# A minibinder against Aeropyrum methylenetetrahydrofolate reductase (NAD(P)H)

Target sequence: MELKPVYGLEMAAKALKYLSFADKIDIPDQPVGVAFSSPIAASYLSCRVGGERIVAHIRTVDFSAHSLKAIVKTLSSLGVSNIVLLRGDPLGREVGLKPEEAYEIAARYRERFGVKLGFILSLRRSVQEMFERLRLNPDFVLVLNSSKHYLWKLEKIRQAYAGEVIAYLVIATEKSVRLLQGRITSAMYTENEVLDLAEKMVSGRLVDGVLVSAPGDDAVLERVARRVKRYG

Starting binder sequence: RYEGLSVSEQKRRARRRAEAFDAFLSDFERRYPDGIGSLYDVLRDYPHLSVPEQAQQLRERGLSPAALDAFLRAARDIDLADL

Co-folded model of the target and the binder:
């Protein structure tokens, strides 16, 4: 379940509520322009809800090798054990790490600190590009663009990849579309499409879990997350 | 032409285009696996070019005549799907 960071005690209250019916909270790292930092929000929440229930994101484009080591070590020490490495949109000059470089740096700490490292994997990429990333043997992948047209790619991943596969499904609502329109490249689905996709993927054992997101629409997000929980 | 469309109709049109686009990309990769990388590159790097200009970029990258024809037909069909 994806939590859009908000300020202060409201964020902790949302996290506690969401964890009453979701296994984990996913915190995006500035997906559309400058916004709340996922590592900082995750660090704050780890003191309230247990870090093992948090999935933090790191925009690797914003980090050097040194700063990446520092932030991974800090998150690990706070018990935040699920870390997604993604490039992120450059906000100016292209500086910092590619996700694969960040993975090689952070993987040295994976066993020592008990962290799981994951990537974003888009099904709108060629099979070759997907497997270039999977060959790094990440602990898990968040899979974008899991439309019905790409389910055959999930089957290929399942046959060849032993790590966890989590379908990342963004719900199209009036609020989420307004917030994300023109700013993201990933697919958005109606509430019914998300429910149908989640049921097919879970019952077909194509994924190990589902991550639902509806930025700006907490009511729809909660309703869908509760229904998807029943599938698993 | 878009000026007369409601917000709900604009959203429905965008969804139909996205669906047609995903269907095309999936089918193209199955039929032309060696060409899908070039297609993604041209669409990413040259989104501002006209469809014929994008087709020329794909031709220069070595797409087969059949793959180019599939791209041209799909681009036409996607543009018309909203009418």
């Amino acid at each position: 379940m994806e939590l859009k960071p908000v300020y202060g005690l409201e964020m902790a209250a949302k996290a506690l509520k969401y964890l009453s019916f979701a296994d984990k909270i996913d915190i995006p790292d500035q997906p559309v322009g400058v916004a709340f930092s996922s590592p900082i929000a995750a660090s704050y929440l780890s003191c309230r809800v247990g870090g093992e229930r948090i999935v933090a994101h790191i925009r690797t484009v914003d980090f050097s090798a040194h700063s990446l080591k520092a932030i991974v070590k800090t998150l690990s020490s706070l018990g935040v054990s699920n870390i997604v490495l993604l490039r992120g949109d450059p906000l100016g000059r292209e500086v910092g790490l590619k996700p694969e470089e960040a993975y090689e740096i952070a993987a040295r700490y994976r066993e020592r600190f008990g962290v799981k490292l994951g990537f974003i994997l888009s099904l709108r990429r060629s099979v070759q590009e997907m497997f270039e990333r999977l060959r790094l043997n990440p602990d898990f992948v968040l899979v974008l663009n899991s439309s019905k047209h790409y389910l055959w790619k999930l089957e290929k991943i399942r046959q060849a990849y032993a790590g966890e596969v989590i379908a990342y499904l963004v719900i199209a609502t009036e609020k989420s579309v307004r917030l994300l329109q023109g700013r993201i490249t990933s697919a958005m689905y109606t509430e019914n499409e998300v429910l149908d996709l989640a049921e097919k993927m879970v019952s077909g054992r194509l994924v190990d879990g589902v991550l639902v997101s509806a930025p700006g629409d907490d009511a729809v997000l909660e309703r869908v997350a509760r229904r998807v929980k029943r599938y698993g | 032409r878009y000026e007369g469309l409601s917000v709900s109709e604009q959203k429905r049109r965008a969804r139909r285009r996205a669906e047609a686009f995903d269907a095309f990309l999936s089918d193209f990769e199955r039929r032309y696996p060696d060409g899908i990388g070039s297609l993604y590159d041209v669409l990413r790097d040259y989104p501002h070019l006209s469809v014929p200009e994008q087709a020329q970029q794909l031709r220069e990258r070595g797409l087969s005549p059949a793959a180019l024809d599939a791209f041209l037909r799909a681009a036409r069909d996607i543009d018309l799907a909203d009418l």

All structures and binding effects here were predicted by a model, and experiments might show otherwise.

## The patch around target R124, H149 and W152

The first mutant was E29K+R30Y+Y40D. Binder E29 had lain against target S126 and W152, hydrogen-bonded to the V127 backbone and formed a salt bridge with K153. Binder R30 had touched target W152, while Y40 had rested on target R124 and R125 and bonded to the R124 backbone. The combination was predicted to be deleterious. No reliable pose emerged, possibly in part because a lysine at 29 would repel target K153.

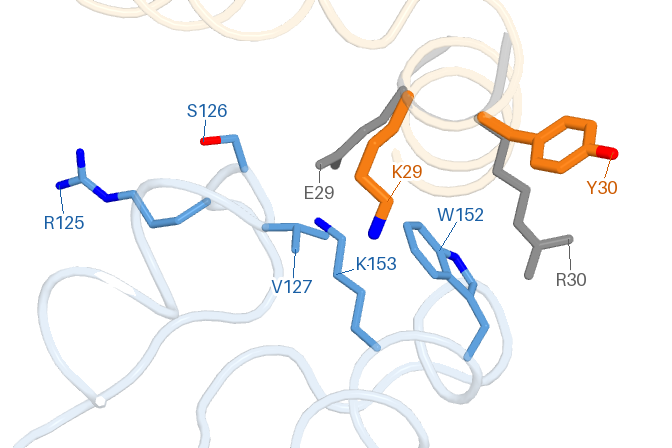
E29K and R30Y laid onto the earlier pose, with old side chains in gray, new ones in orange and target residues, including W152 and K153, in blue. These views use one predicted model apiece and draw its polar contacts as dashes; the description keeps to bonds found in a majority of the models.

E19D+Y40F removed the hydroxyl of binder Y40 and shortened E19, which had paired with target K148 and hydrogen-bonded to H149. It was predicted to be neutral, and the starting design remained the running best. D19 lost the salt bridge but held target H149, while F40 kept its packing without the hydrogen bond. Neither lost interaction seemed essential in this setting.

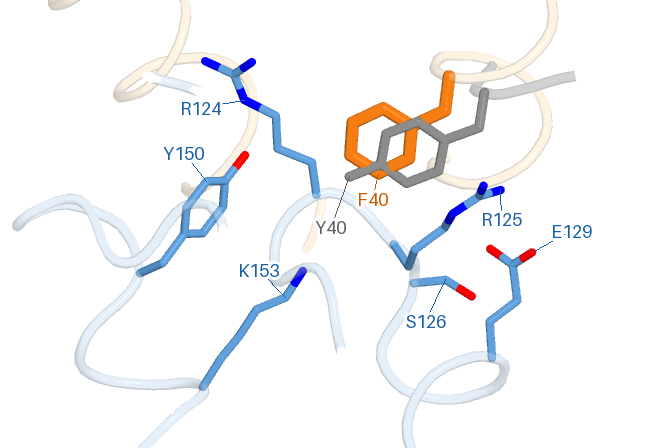
Y40F beside target R124 and R125.

In A23V+L25Q+R30E, the old residues had respectively touched target H149, grazed Y150 and leaned on W152. The predicted effect was deleterious. The binder could not be placed with confidence, so any cause was speculative, though valine may have crowded a spot suited to alanine.

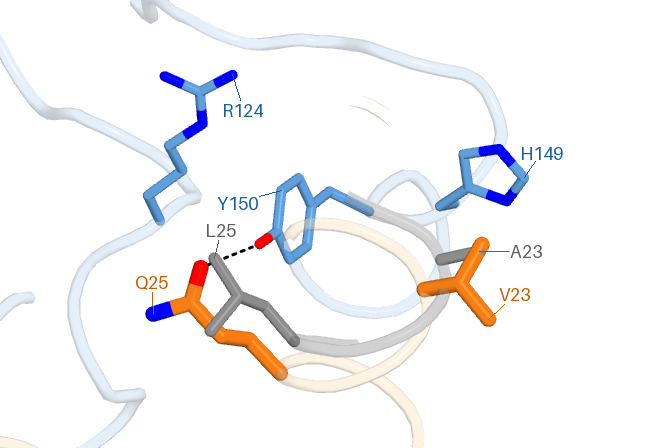
L25Q and A23V near target R124, H149 and Y150.

S26T+E29R+Y40N altered the partners of target K153 and R124, along with binder S26, which had nestled against target H149 and Y150 and hydrogen-bonded to W152 and the H149 backbone. This too was predicted to be deleterious. Its pose was uncertain, but charge reversal at 29, loss of the ring at 40 and branching at 26 were all plausible causes.

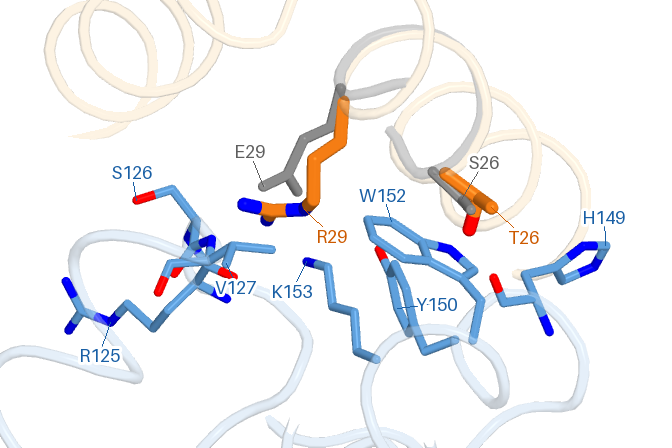
E29R and S26T laid onto the earlier pose, near target H149, W152 and K153.

E19Q+E29K replaced the binder glutamates that had paired with target K148 and K153. It was predicted to be deleterious, and no dependable binding mode was found. Every mutant with a positive residue at 29 had fared this way, suggesting that this lysine-bearing surface preferred an acid, although that mutation was never tested alone.

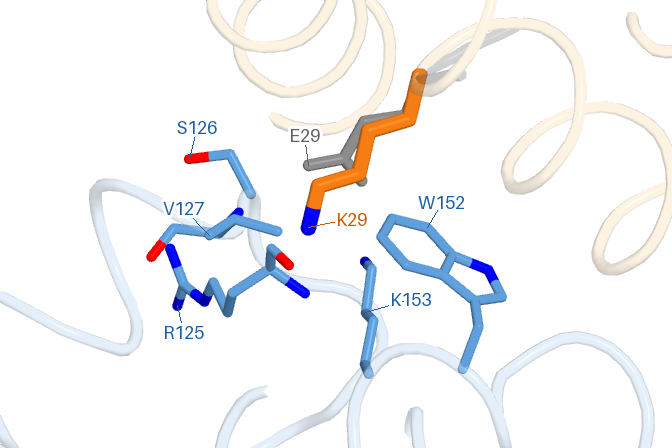
E29K laid onto the earlier pose, beside target V127, W152 and K153.

## Helix 1 and the target surface from A172 to E193

K11L+G35K changed binder K11, which had only brushed target E174, and a loop glycine with no lasting target contact. The pair was predicted to be strongly beneficial and became the running best. L11 packed against target A172 and T173. Nearby, binder V7 settled onto target E174 and V177, and binder S8 hydrogen-bonded to E174. Leucine probably helped seat the start of helix 1 and extend the interface. K35 made no steady contact, but its contribution could not be separated.

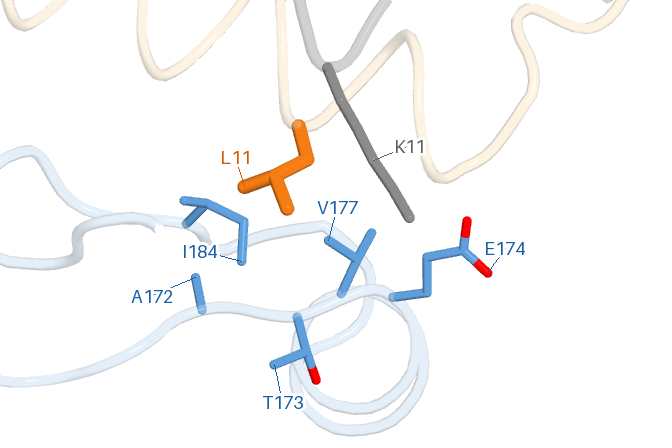
K11L beside target A172, T173 and E174.

Next came V7P+E19D+F21I. Binder V7 had touched target E174 and V177, and F21 had lain on target R124. Binder E19 had engaged target K148 and H149 but also sat near the like-charged E193. Predicted to be beneficial, these mutations were carried forward. P7 added contact with target R178 and binder Q10 reached target V177, although S8 lost its hydrogen bond. D19 kept only its bond to target H149, and I21 just grazed target R124. Proline often suits a helix's first turn, and the shorter acid may have eased repulsion.

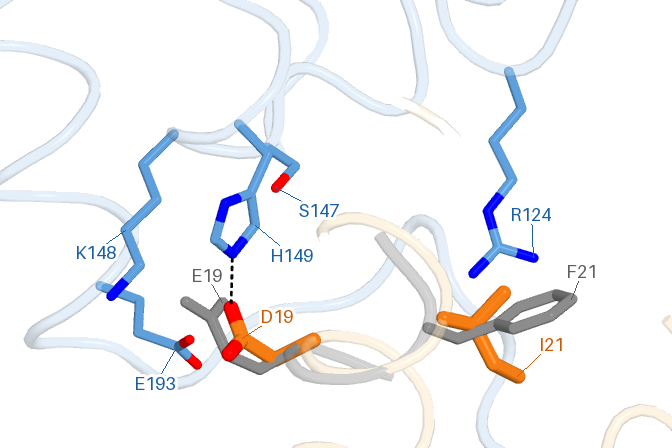
E19D and F21I near target R124, K148, H149 and E193.

R15K+D22V+A23G changed the middle of helix 1. Binder R15 had bonded to the target M188 backbone, lain on Y189 and paired with E193. Binder D22 had formed a salt bridge with target R124 and a hydrogen bond with Y150, and A23 had touched target H149. The mutant was predicted to be strongly deleterious. K15 kept backbone bonding but lost its salt bridge, V22 offered only packing, and G23 scarcely reached target H149. Lost charge pairs probably mattered, and glycine may also have loosened the helix.

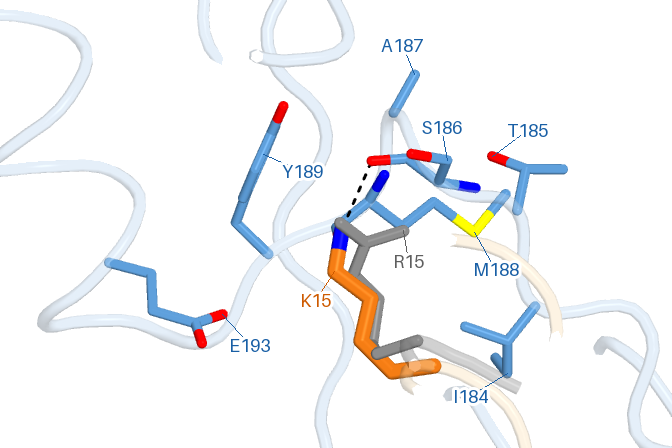
R15K near target S186, M188, Y189 and E193.

Of the residues changed in R13A+A18S+L80F, only A18 had steady contacts, resting on target S186 and bonding through its own backbone to target R124. The set was predicted to be beneficial and became the running best. S18 made the same contacts, and A13 and F80 made no lasting ones, so the interface did not explain the gain.

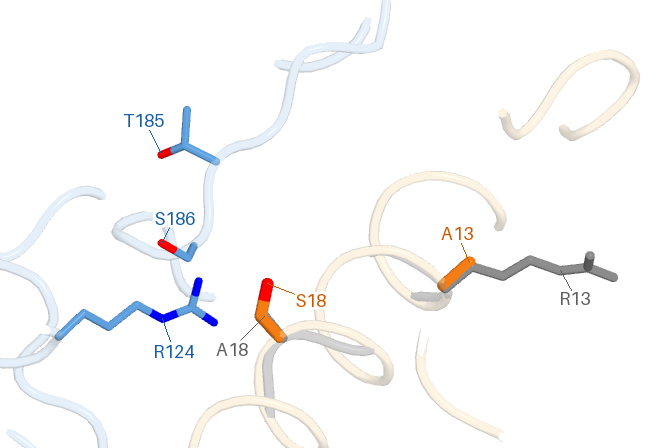
A18S and R13A, with target R124, T185 and S186.

## The middle of the interface, at target R124, H149 and Y150

In S8Y+D19F+S26T, binder S8 had touched target E174, D19 had bonded to target H149, and S26 had bonded to target H149 and W152. The predicted effect was strongly deleterious. The pose shifted: Y8 lost steady contact, F19 merely packed on target H149, and T26 lost the serine's hydrogen bonds. Both mutants containing S26T had fared poorly, hinting that the site had little room for an extra methyl group.

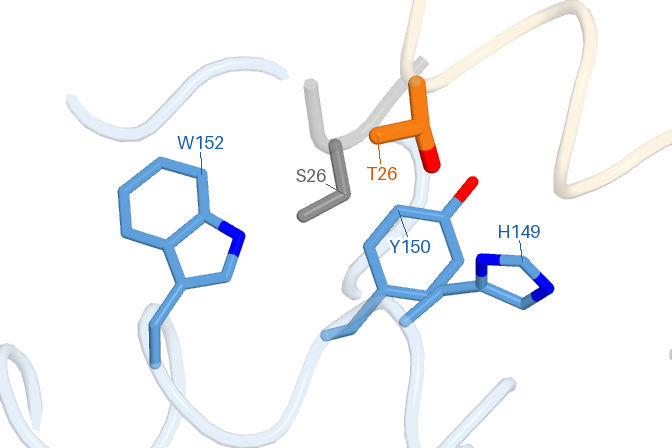
S26T beside target H149, Y150 and W152.

S18K+D19S replaced the serine next to target R124 and S186 and the aspartate bonded to target H149. It was predicted to be highly deleterious. S19 preserved that bond, but K18 brought a positive charge close to target R124, and binder P7 lost its contacts. Repulsion in the middle of the helix may have unsettled its N-terminal end.

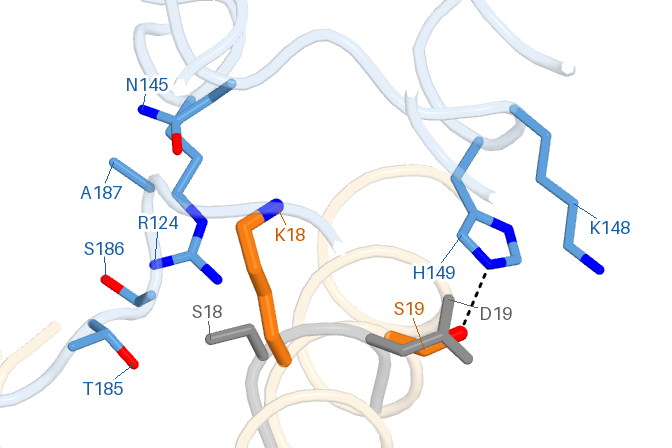
S18K and D19S near target R124, H149 and S186.

R15M+D22E+Y40D altered the binder's salt-bridge partners for target E193 and R124, plus the tyrosine lying on target R124 and R125. A strongly deleterious effect was predicted. E22 retained its salt bridge, but M15 traded arginine's interactions for packing on target A172 and T190. D40 lost the tyrosine's contacts and sat near the like-charged target E129, making positions 15 and 40 the likelier sources of harm.

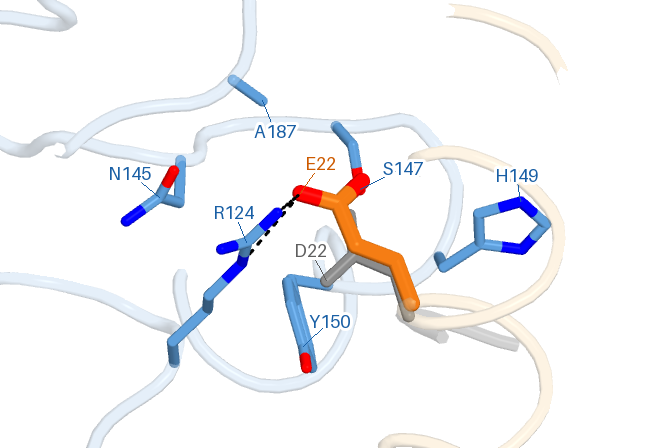
D22E among target R124, S147, H149 and Y150.

D19E+I21F+Y40F changed the aspartate bonded to target H149 and the isoleucine and tyrosine that, in the running best, lay against target R124. The mutant was predicted to be strongly deleterious. E19 regained the salt bridge to target K148 and F21 packed on target R124, but F40 hardly touched the target and binder S18 lost its backbone bond. Since Y40F had earlier been part of a neutral mutant, any cost of removing the hydroxyl probably depended on its surroundings.

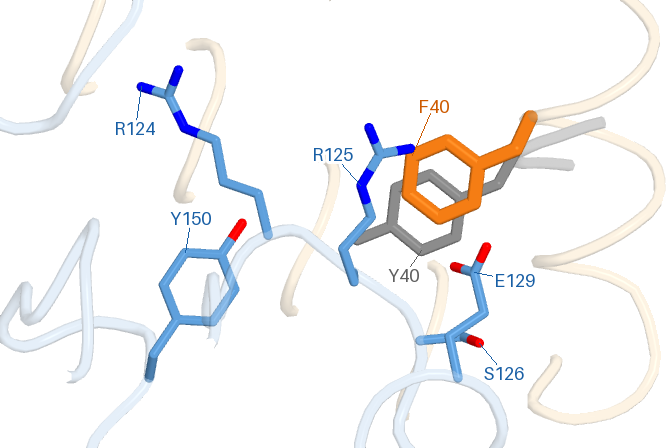
Y40F near target R124, R125 and S126.

## Along helix 1, from target V177 to W152

In P7R+R15Q+I21P, binder P7 had rested on target E174, V177 and R178, R15 had held target M188, Y189 and E193, and I21 had touched target R124. The result was predicted to be highly deleterious. R7 gained a salt bridge to target E174, but Q15 only packed on target E193 and P21 lost contact. A proline in mid-helix, unlike one at its start, probably distorted the backbone.

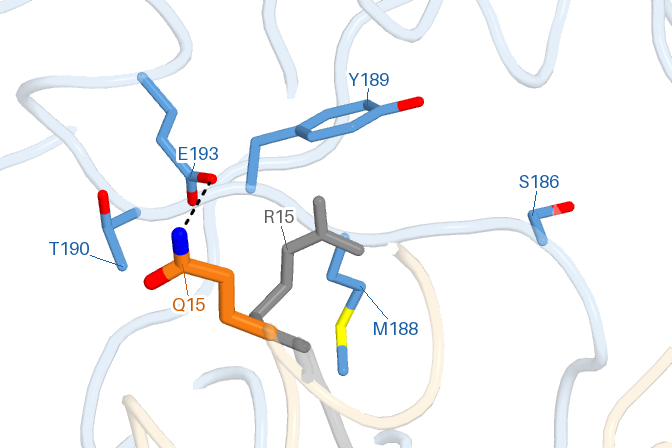
R15Q near target M188, Y189 and E193.

R15M+A23L+E29D replaced the arginine paired with target E193, the alanine on target H149 and the glutamate spanning target V127 and K153. It was predicted to be deleterious. M15 again lay on target A172 and T190, and L23 still touched target H149. D29 kept the salt bridge but lost target S126 and the V127 backbone bond, suggesting that reach mattered there as well as charge.

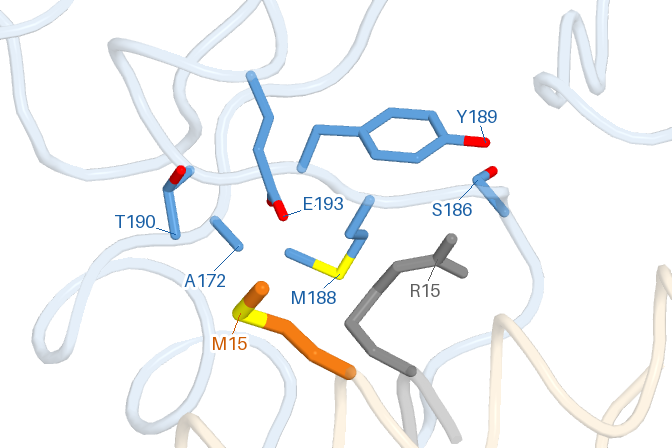
R15M near target A172, T190 and E193.

P7Q+S26K exchanged the proline on target E174, V177 and R178 and the serine bonded to target H149 and W152. The pair was predicted to be strongly deleterious. In a shifted pose, Q7 touched only target E174, and K26 merely skimmed target H149 and Y150. Lysine was probably too long to reproduce serine's close hydrogen bonds.

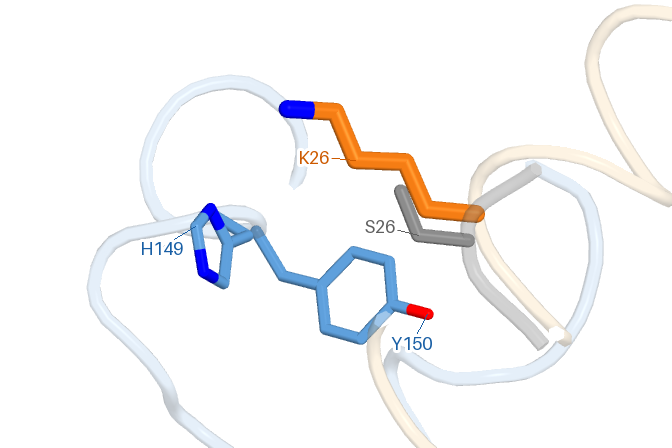
S26K near target H149 and Y150, with the old binder laid onto the new pose.

Both residues replaced in I21W+L83D had packed against target R124. The predicted effect was deleterious. W21 instead lay on target R183 and I184 and bonded to the R183 backbone, while D83 had no steady contact. The new interactions apparently did not offset reduced packing around target R124 and the loss of binder P7 and Q10 from target V177.

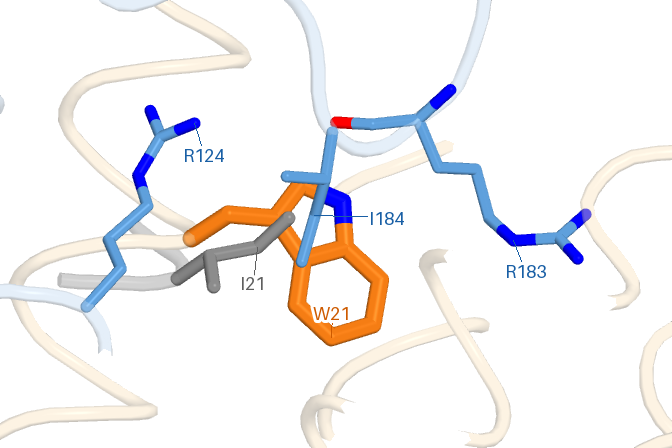
I21W near target R124, R183 and I184.

P7W+D22Y put aromatic rings in place of the proline on target E174, V177 and R178 and the aspartate bonded to target R124 and Y150. It was predicted to be strongly deleterious. W7 lay on target T173, E174 and V177, while binder L11 lost target T173. Y22 packed into the aspartate's site without its salt bridge or hydrogen bond, suggesting, as with D22V, that packing could not replace the carboxylate.

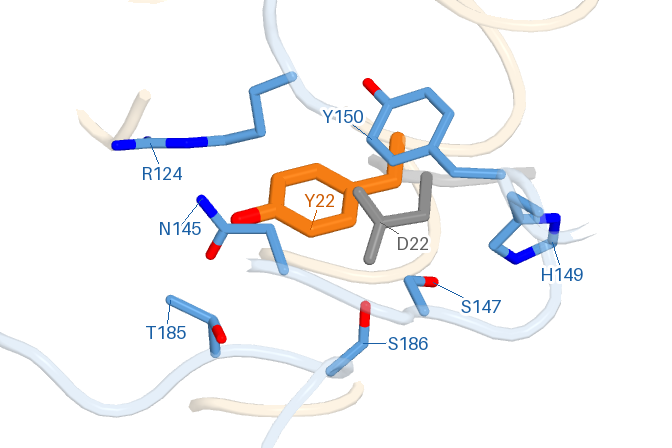
D22Y among target R124, S147, H149 and Y150.

## The whole interface

The best design overall carried V7P+K11L+R13A+A18S+E19D+F21I+G35K+L80F. Together these mutations were predicted to be strongly beneficial relative to the start, and the interface was modelled with confidence.

Final binder sequence: RYEGLSPSEQLRAARRRSDAIDAFLSDFERRYPDKIGSLYDVLRDYPHLSVPEQAQQLRERGLSPAALDAFLRAARDIDFADL

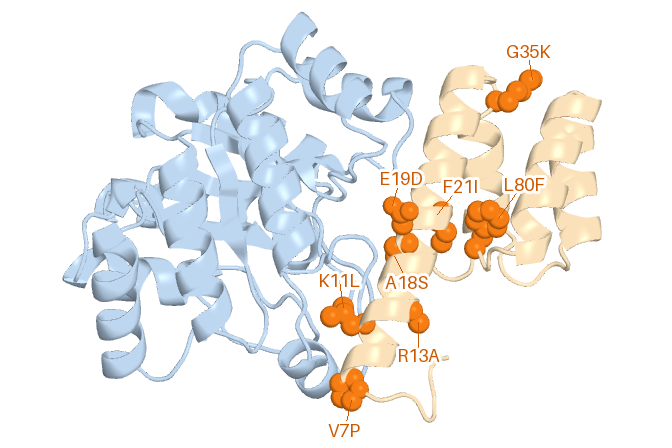
The final complex, with the target in pale blue, the binder in pale orange and side chains that differ from the start as orange spheres.

The predictions favored a long helix with polar anchors: arginine at binder position 15 for target E193 and the M188 backbone, aspartate at 22 for target R124 and Y150, a small serine at 26 for target H149 and W152, and glutamate at 29 for target K153 and the V127 backbone. They also favored compact nonpolar residues at the helix's start, with P7 and L11 covering target A172 to R178. Binder I21, Y40 and L83 supplied packing around target R124, and a short acid at 19 sufficed for target H149.

Because mutations always came in groups, these preferences remained inferences. On that basis, the predictions favored avoiding positive charge at binder positions 18 and 29, larger residues at 26, small polar residues at 40, and proline or glycine in mid-helix, and they favored keeping the salt bridges at 15 and 22 over exchanging them for packing.